Engineer: What is the target?

Analyst: A bacterial lumazine-binding protein, or possibly one domain of it.

Engineer: And the site, for this 74-residue helical minibinder?
Target: MQALVTLAQSYFDAAYEMDADRFALLFHPVSSVSSAVRAGEDLKVSVTPIETWLAAVRNMKAPKQLGLARHDELLSIDVAKDLALVKLTLQIPPRCFTDLLSCVKVDGTWKIVQKVTLSSTLPIPLSQT
Starting binder: SLEELRRILEIADKLAIRLEKAVDKDPEEVKRILEEAKKYGEEVLDLVYYIWAISGGYSKKEWKLVKKLYKEVR

The two are predicted to dock like this:
């Protein structure tokens, strides 16, 4: 349980900094990112191999560099022996991302073997930080 | 100001949504979107690219196209 909370915190930090090397430590090499992106009335679902996604992350400007607020939320951790499902949200205004991270404990270390993600738009309050 | 940041992020998100719709079928629209973002300034262009990129789930060809055009426009 504590190791998975630490994994989630490391995941939040890596996303805020767009730190591909930190992400790479969390993902198993066989993993991939499945995302749903709205295309008109249709929801387009596609899959990116983790190495392709990491290469893209490496070249992006970070939310931290842009001074964007963060609102990270760990929603649940379900553990069954060496399997776990981590559900979380993170807010990078104007988007909210809901991520389902399927994790396996390999040689004493938790690794993400699949990320499924969906984004939505959030309004940014005028009167609050 | 928070009001100005909100406006910039809303503009950037609308352009990122257009980019998401265009990237697999209309490279000229991708270029137009990024050029439109640049008219608001480099910060808005960076936000459009960032919002688009963080969603993930694009092919290698799509990533290469958008990255190339982003660098050219920026």
């Amino acid at each position: 349980m504590q190791a998975l909370v630490t994994l989630a915190q490391s995941y939040f930090d890596a996303a805020y900094e767009m730190d591909a090397d930190r992400f790479a430590l969390l993902f198993h090499p066989v993993s991939s990112v499945s995302s749903a992106v709205r295309a008109g009335e249709d929801l387009k679902v596609s899959v990116t191999p983790i190495e392709t996604w990491l290469a893209a992350v490496r070249n992006m400007k970070a939310p931290k560099q842009l001074g964007l607020a963060r609102h990270d939320e760990l929603l649940s951790i379900d553990v069954a022996k060496d399997l776990a499902l981590v559900k979380l949200t993170l807010q990078i205004p104007p988007r909210c991302f809901t991520d389902l991270l399927s994790c396996v404990k390999v040689d004493g270390t938790w690794k993400i073997v699949q990320k499924v993600t969906l984004s939505s738009t959030l309004p940014i309050p005028l009167s609050q930080t | 100001s928070l009001e100005e940041l909100r406006r910039i992020l809303e503009i950037a998100d609308k352009l990122a949504i257009r980019l998401e719709k265009a990237v697999d079928k209309d490279p000229e629209e991708v270029k137009r979107i990024l050029e439109e973002a640049k008219k608001y300034g480099e910060e808005v262009l960076d936000l459009v690219y960032y919002i688009w990129a963080i969603s993930g789930g694009y092919s290698k060809k799509e990533w290469k196209l958008v990255k190339k055009l982003y660098k050219e426009v920026r």

Analyst: It spans target strands, loops and a helix, including Pro94, Arg95 and Thr121. All structures and binding effects here come from computation, not measurement.

Engineer: The first step is p.Arg6Leu. In the binder's first helix, Arg6 rests against target Leu126. Is that an upgrade?

Analyst: Yes, a predicted upgrade, and it carries forward. Leu6 has no steady contact, though binder Ile54 and Ser55 gain packing with target Ile92 and Phe97. The benefit may be indirect.

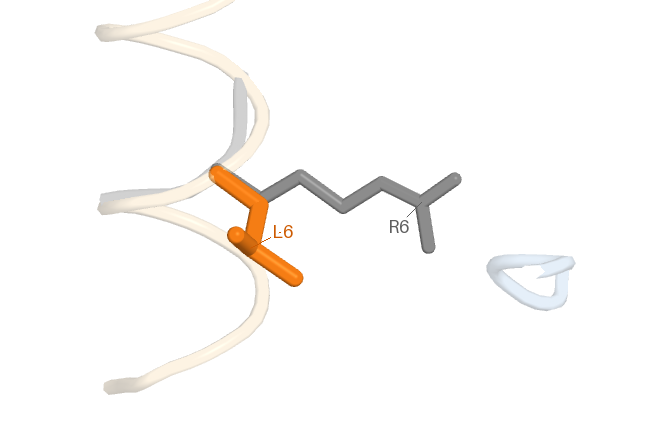
The p.Arg6Leu edit, old side chain gray and new orange, with no target residue (blue in other close-ups) near enough to draw. In every panel, a dashed line is a polar contact in that particular model; the text follows the consensus of the predictions, so the two can differ.

Engineer: Nearby Leu9 touches target Pro94. Is binding preserved with p.Leu9Glu?

Analyst: No, predicted binding is greatly reduced, and no reliable pose emerges. A carboxylate probably suits proline's nonpolar ring poorly.

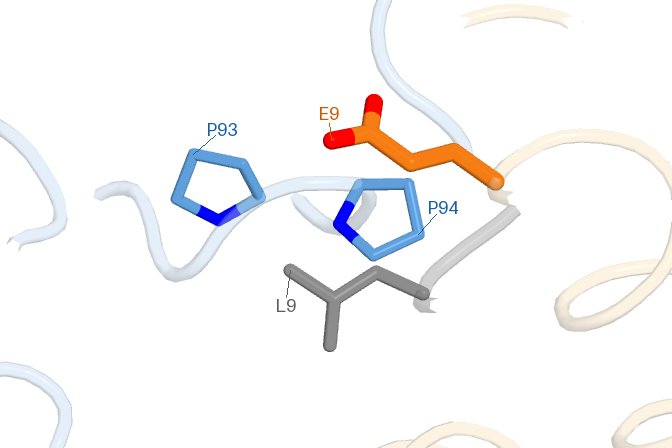
The p.Leu9Glu edit with target Pro93 and Pro94.

Engineer: Ala16, in the same helix, grazes target Arg95. After p.Ala16Gln, how well does it bind?

Analyst: Probably far less well. The model cannot place the binder confidently, perhaps because glutamine crowds Arg95.

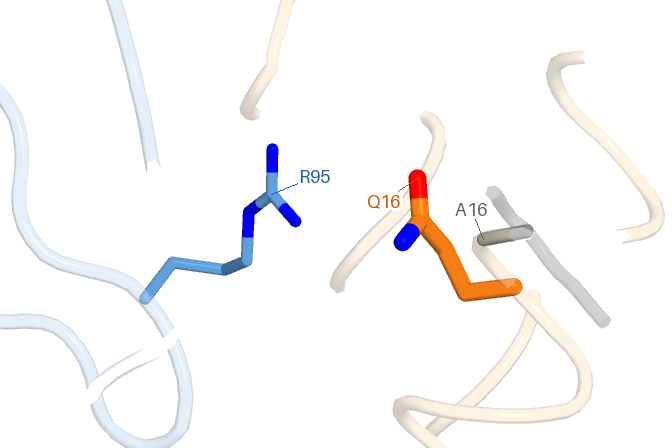
The p.Ala16Gln edit with target Arg95.

Engineer: In the third helix, Ala53 brushes target Trp53 and Ala56. Which way would p.Ala53Tyr move binding?

Analyst: Sharply downward in the prediction, with no trustworthy pose. There may be too little room for a ring against the target helix.

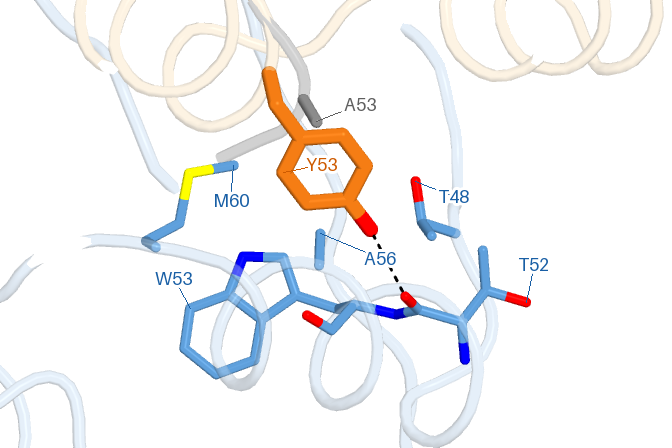
The p.Ala53Tyr edit with target Thr52, Trp53 and Ala56.

Engineer: Ile51, also in that helix, lies against target Pro94 and Arg95. Is p.Ile51Thr an upgrade?

Analyst: Yes, a large predicted upgrade, so it joins Leu6 in the best design so far. Threonine keeps both contacts, and binder Leu5 now reaches target Leu68. A smaller, more polar side chain may sit more comfortably beside charged Arg95.

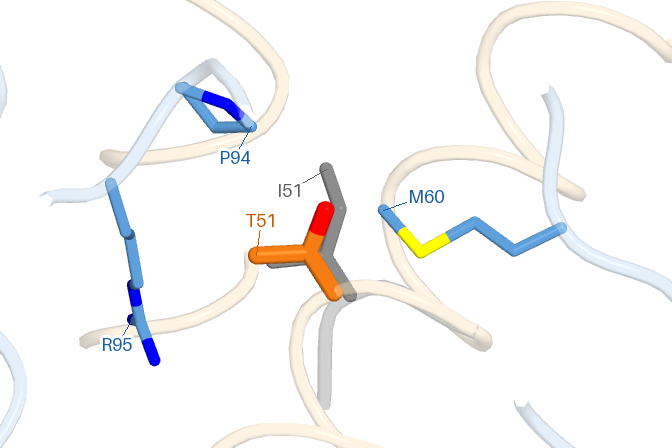
The p.Ile51Thr edit with target Met60, Pro94 and Arg95.

Engineer: Leu6 now touches target Ile124 and Thr129, Glu20 forms a salt bridge with Arg95, and Ala53 still skims the target helix. Does binding survive p.Leu6Ala/p.Glu20His/p.Ala53Pro?

Analyst: No, it is predicted to fall steeply, without a dependable pose. Losing the charge pair or putting proline in a helix could each hurt, but the three edits cannot be separated.

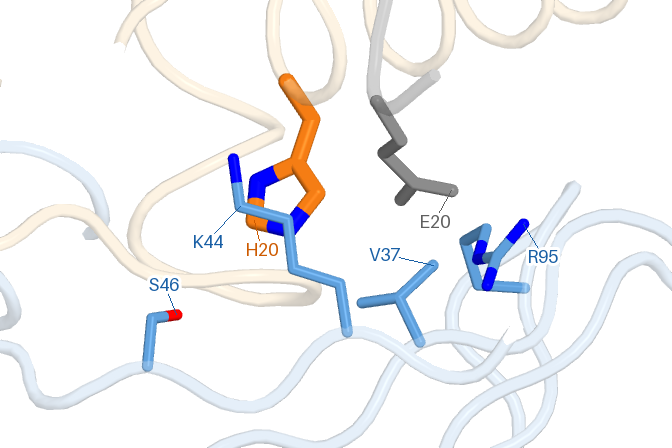
The p.Glu20His edit with target Val37, Lys44 and Arg95.

Engineer: In the fourth helix, Trp63 touches target Thr48 and Thr52, hydrogen-bonding to the former. How well does p.Trp63Tyr bind?

Analyst: Probably about as well as before, and Trp63 stays. Tyrosine loses Thr48 but still covers Thr52, while other contacts come and go. Either aromatic ring seems adequate.

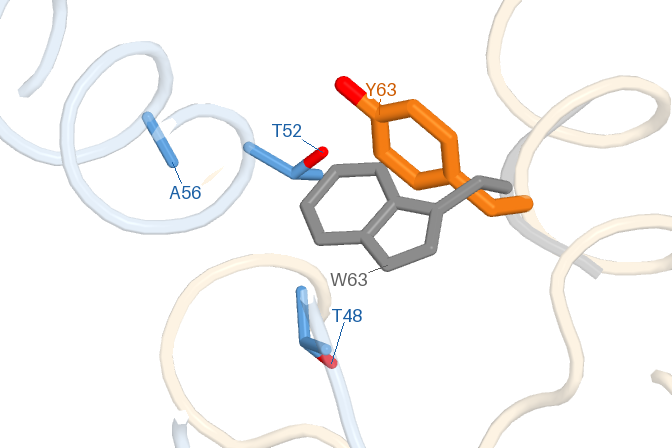
The p.Trp63Tyr edit with target Thr48, Thr52 and Ala56.

Engineer: Next is p.Leu6Val/p.Glu43Gly/p.Tyr58Gly. Leu6 meets target Ile124 and Thr129, third-helix Glu43 pairs with target Lys61, and loop residue Tyr58 makes a backbone hydrogen bond to target Thr48. Where does binding go?

Analyst: Far downward, as modelled. Val6 shifts to target Leu126, Gly43 loses the salt bridge, and Gly58 only grazes target Ser46. Two glycines may also loosen the binder, though no single edit can be blamed.

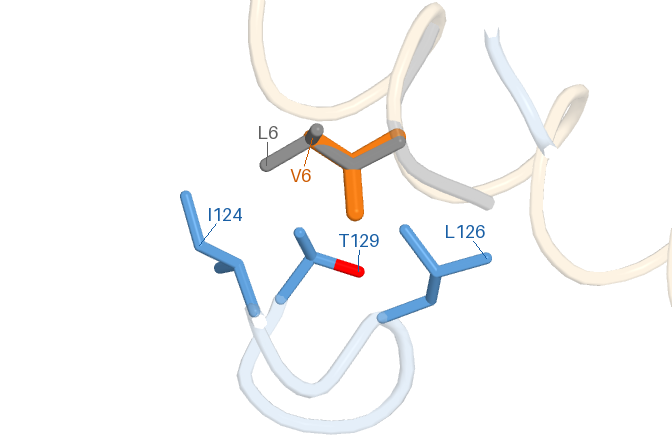
The p.Leu6Val edit with target Ile124, Leu126 and Thr129.

Engineer: Third-helix Tyr50 covers target Ala56, Asn59 and Met60. Is p.Tyr50Glu an upgrade?

Analyst: No, a large predicted downgrade. Glutamate keeps Asn59 and Met60 but loses Ala56. A flexible, charged side chain probably covers this partly nonpolar patch less well than a ring.

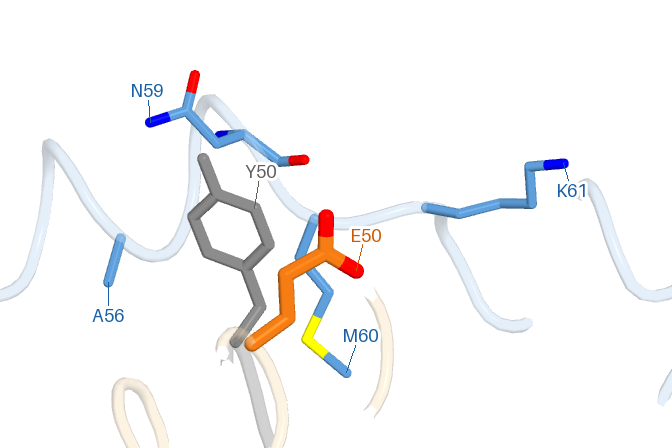
The p.Tyr50Glu edit with target Ala56, Asn59 and Met60.

Engineer: First-helix Asp13 touches target Pro94, hydrogen-bonds to Thr121 and forms a salt bridge with Arg95. Is binding preserved with p.Asp13Met?

Analyst: No, expected binding is much reduced. Methionine touches all three but makes neither polar bond, and binder Ser55 also loses its hydrogen bond to Arg95. Packing apparently cannot replace that network.

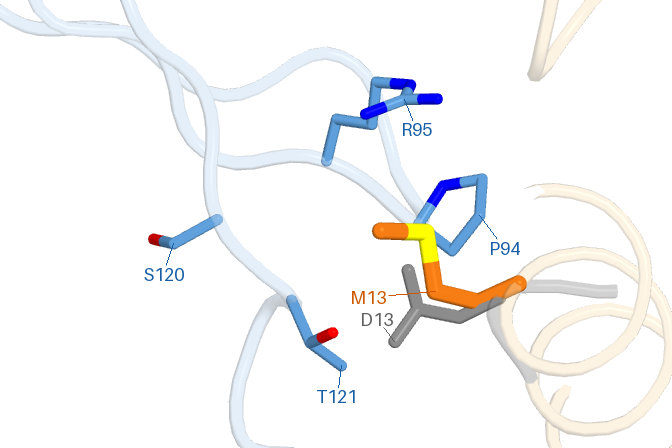
The p.Asp13Met edit with target Pro94, Arg95 and Thr121.

Engineer: Now p.Leu6Arg/p.Ile54Val/p.Lys71Glu. Leu6 contacts target Ile124 and Thr129. Third-helix Ile54 nestles among target Met18, Ala56, Val57, Met60, Ile92 and Phe97, with a backbone hydrogen bond to Trp53. Fourth-helix Lys71 has no steady partner. How well does this bind?

Analyst: Probably better than before, and all three carry forward alongside Thr51. The restored Arg6 touches Ile124, while Glu71 remains unpartnered. Val54 gives up Ala56 and Phe97 but keeps the rest, and binder Ala53, Gly57 and Trp63 gain contacts. Valine may let the helix settle closer, but no edit's share is isolated.

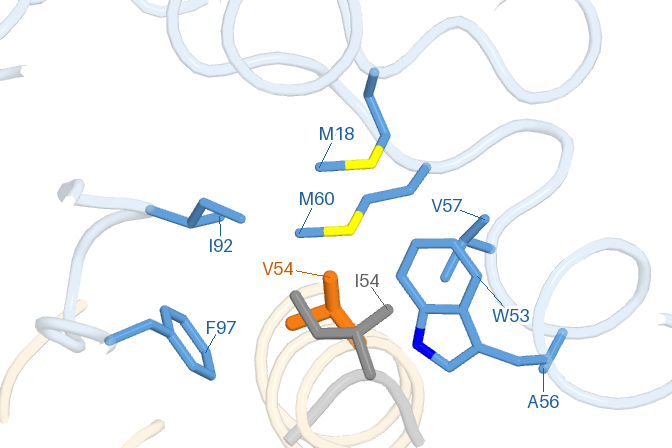
The p.Ile54Val edit with target Met18, Val57, Met60 and Ile92.

Engineer: First-helix Glu20 touches target Val37 and pairs with Arg95. Which way would p.Glu20Tyr move binding?

Analyst: Steeply downward, by the prediction. Tyrosine keeps Val37 and adds packing and a backbone hydrogen bond with target Lys44. But the salt bridge disappears, as does binder Ser55's bond to Arg95, which suggests the negative charge matters more.

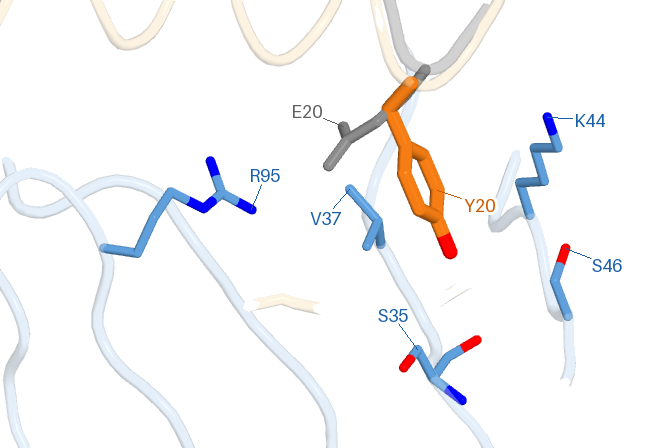
The p.Glu20Tyr edit with target Val37, Lys44 and Arg95.

Engineer: Gly57, in the loop after the third helix, makes backbone hydrogen bonds to target Ser35 and Thr48. Is p.Gly57Ser an upgrade?

Analyst: No, it is a predicted downgrade. Serine keeps Ser35 and touches target Val37 but loses Thr48, and binder Asp24 loses its salt bridge with target Lys44. Glycine may allow a backbone shape that reaches both partners.

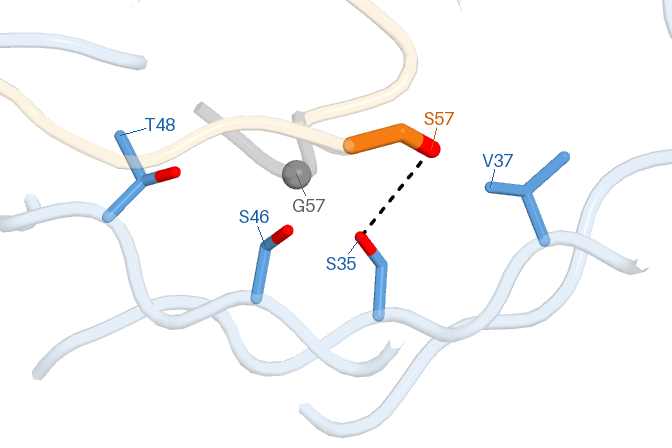
The p.Gly57Ser edit with target Ser35, Val37 and Thr48.

Engineer: Asp13 still engages target Pro94, Arg95 and Thr121. Is binding preserved with p.Asp13Ser?

Analyst: No, modelled binding is greatly reduced. Serine hydrogen-bonds to the backbone of target Leu122 instead, and binder Leu9 loses Pro94. Polarity without charge seems insufficient.

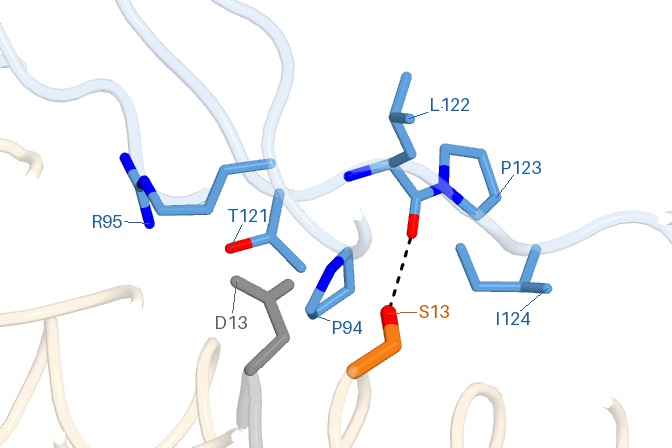
The p.Asp13Ser edit with target Arg95, Thr121 and Leu122.

Engineer: Leu9 now rests on both target Pro93 and Pro94. After p.Leu9Glu in this background, how well does it bind?

Analyst: Probably far less well. This time there is a pose, but glutamate merely brushes Pro94, and binder Leu5, Ala53 and Val54 each lose a contact. Both attempts suggest the prolines need a nonpolar partner.

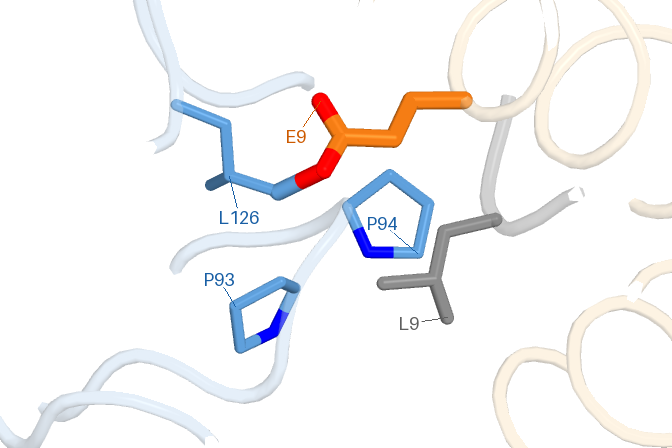
The p.Leu9Glu edit with target Pro93, Pro94 and Leu126.

Engineer: And p.Asp13Leu, replacing the aspartate that bonds to target Arg95 and Thr121? Which direction?

Analyst: Far downward in the prediction, with no credible pose. Leucine is similar in shape but, like methionine and serine, lacks the charge that Arg95 appears to need.

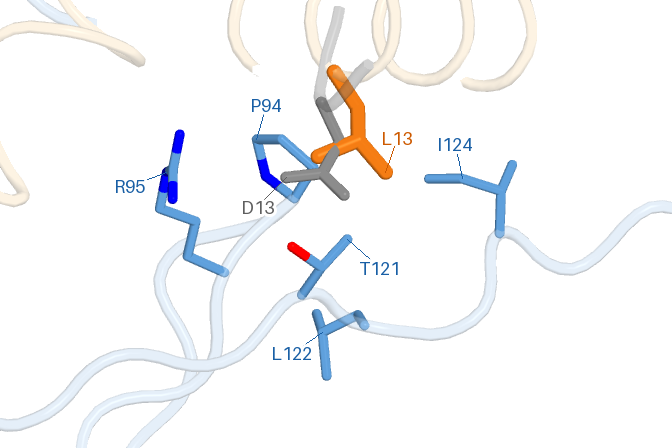
The p.Asp13Leu edit with target Pro94, Arg95 and Thr121.

Engineer: Which design is best overall?

Analyst: The one carrying p.Ile51Thr/p.Ile54Val/p.Lys71Glu, with Arg6 as it began. It is predicted to bind far better than the start, with a confidently modelled interface.
Final binder: SLEELRRILEIADKLAIRLEKAVDKDPEEVKRILEEAKKYGEEVLDLVYYTWAVSGGYSKKEWKLVKKLYEEVR

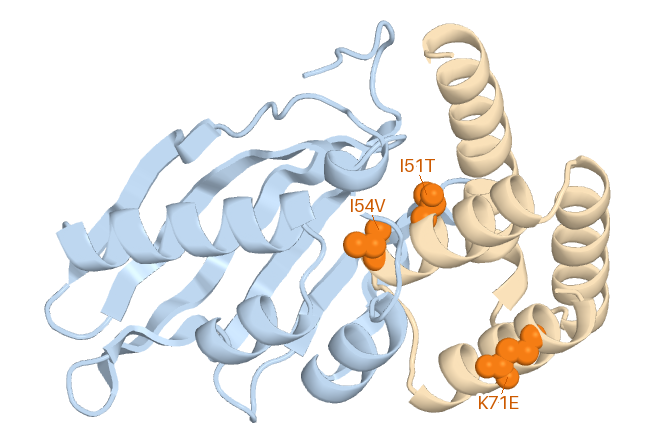
The final complex, target pale blue and binder pale orange, with side chains that differ from the start as orange spheres.

Engineer: So what does this target want from a binder?

Analyst: The predictions favor surrounding target Arg95 with acidic side chains at binder positions 13 and 20, supported by Ser55's hydrogen bond and the small, polar Thr51. They also favor nonpolar cover: Leu9 on the target's prolines, Tyr50 over Met60, and a branched hydrophobic residue at 54 among target Met18, Val57 and Ile92. Binder Gly57 and Tyr58 supply backbone hydrogen bonds, and position 63 accepts tryptophan or tyrosine.

They argue against bulk at binder positions 16 and 53, glutamate at 9 or 50, and serine at 57. They also disfavor trading either acid beside target Arg95 for a neutral side chain, even one that makes new contacts.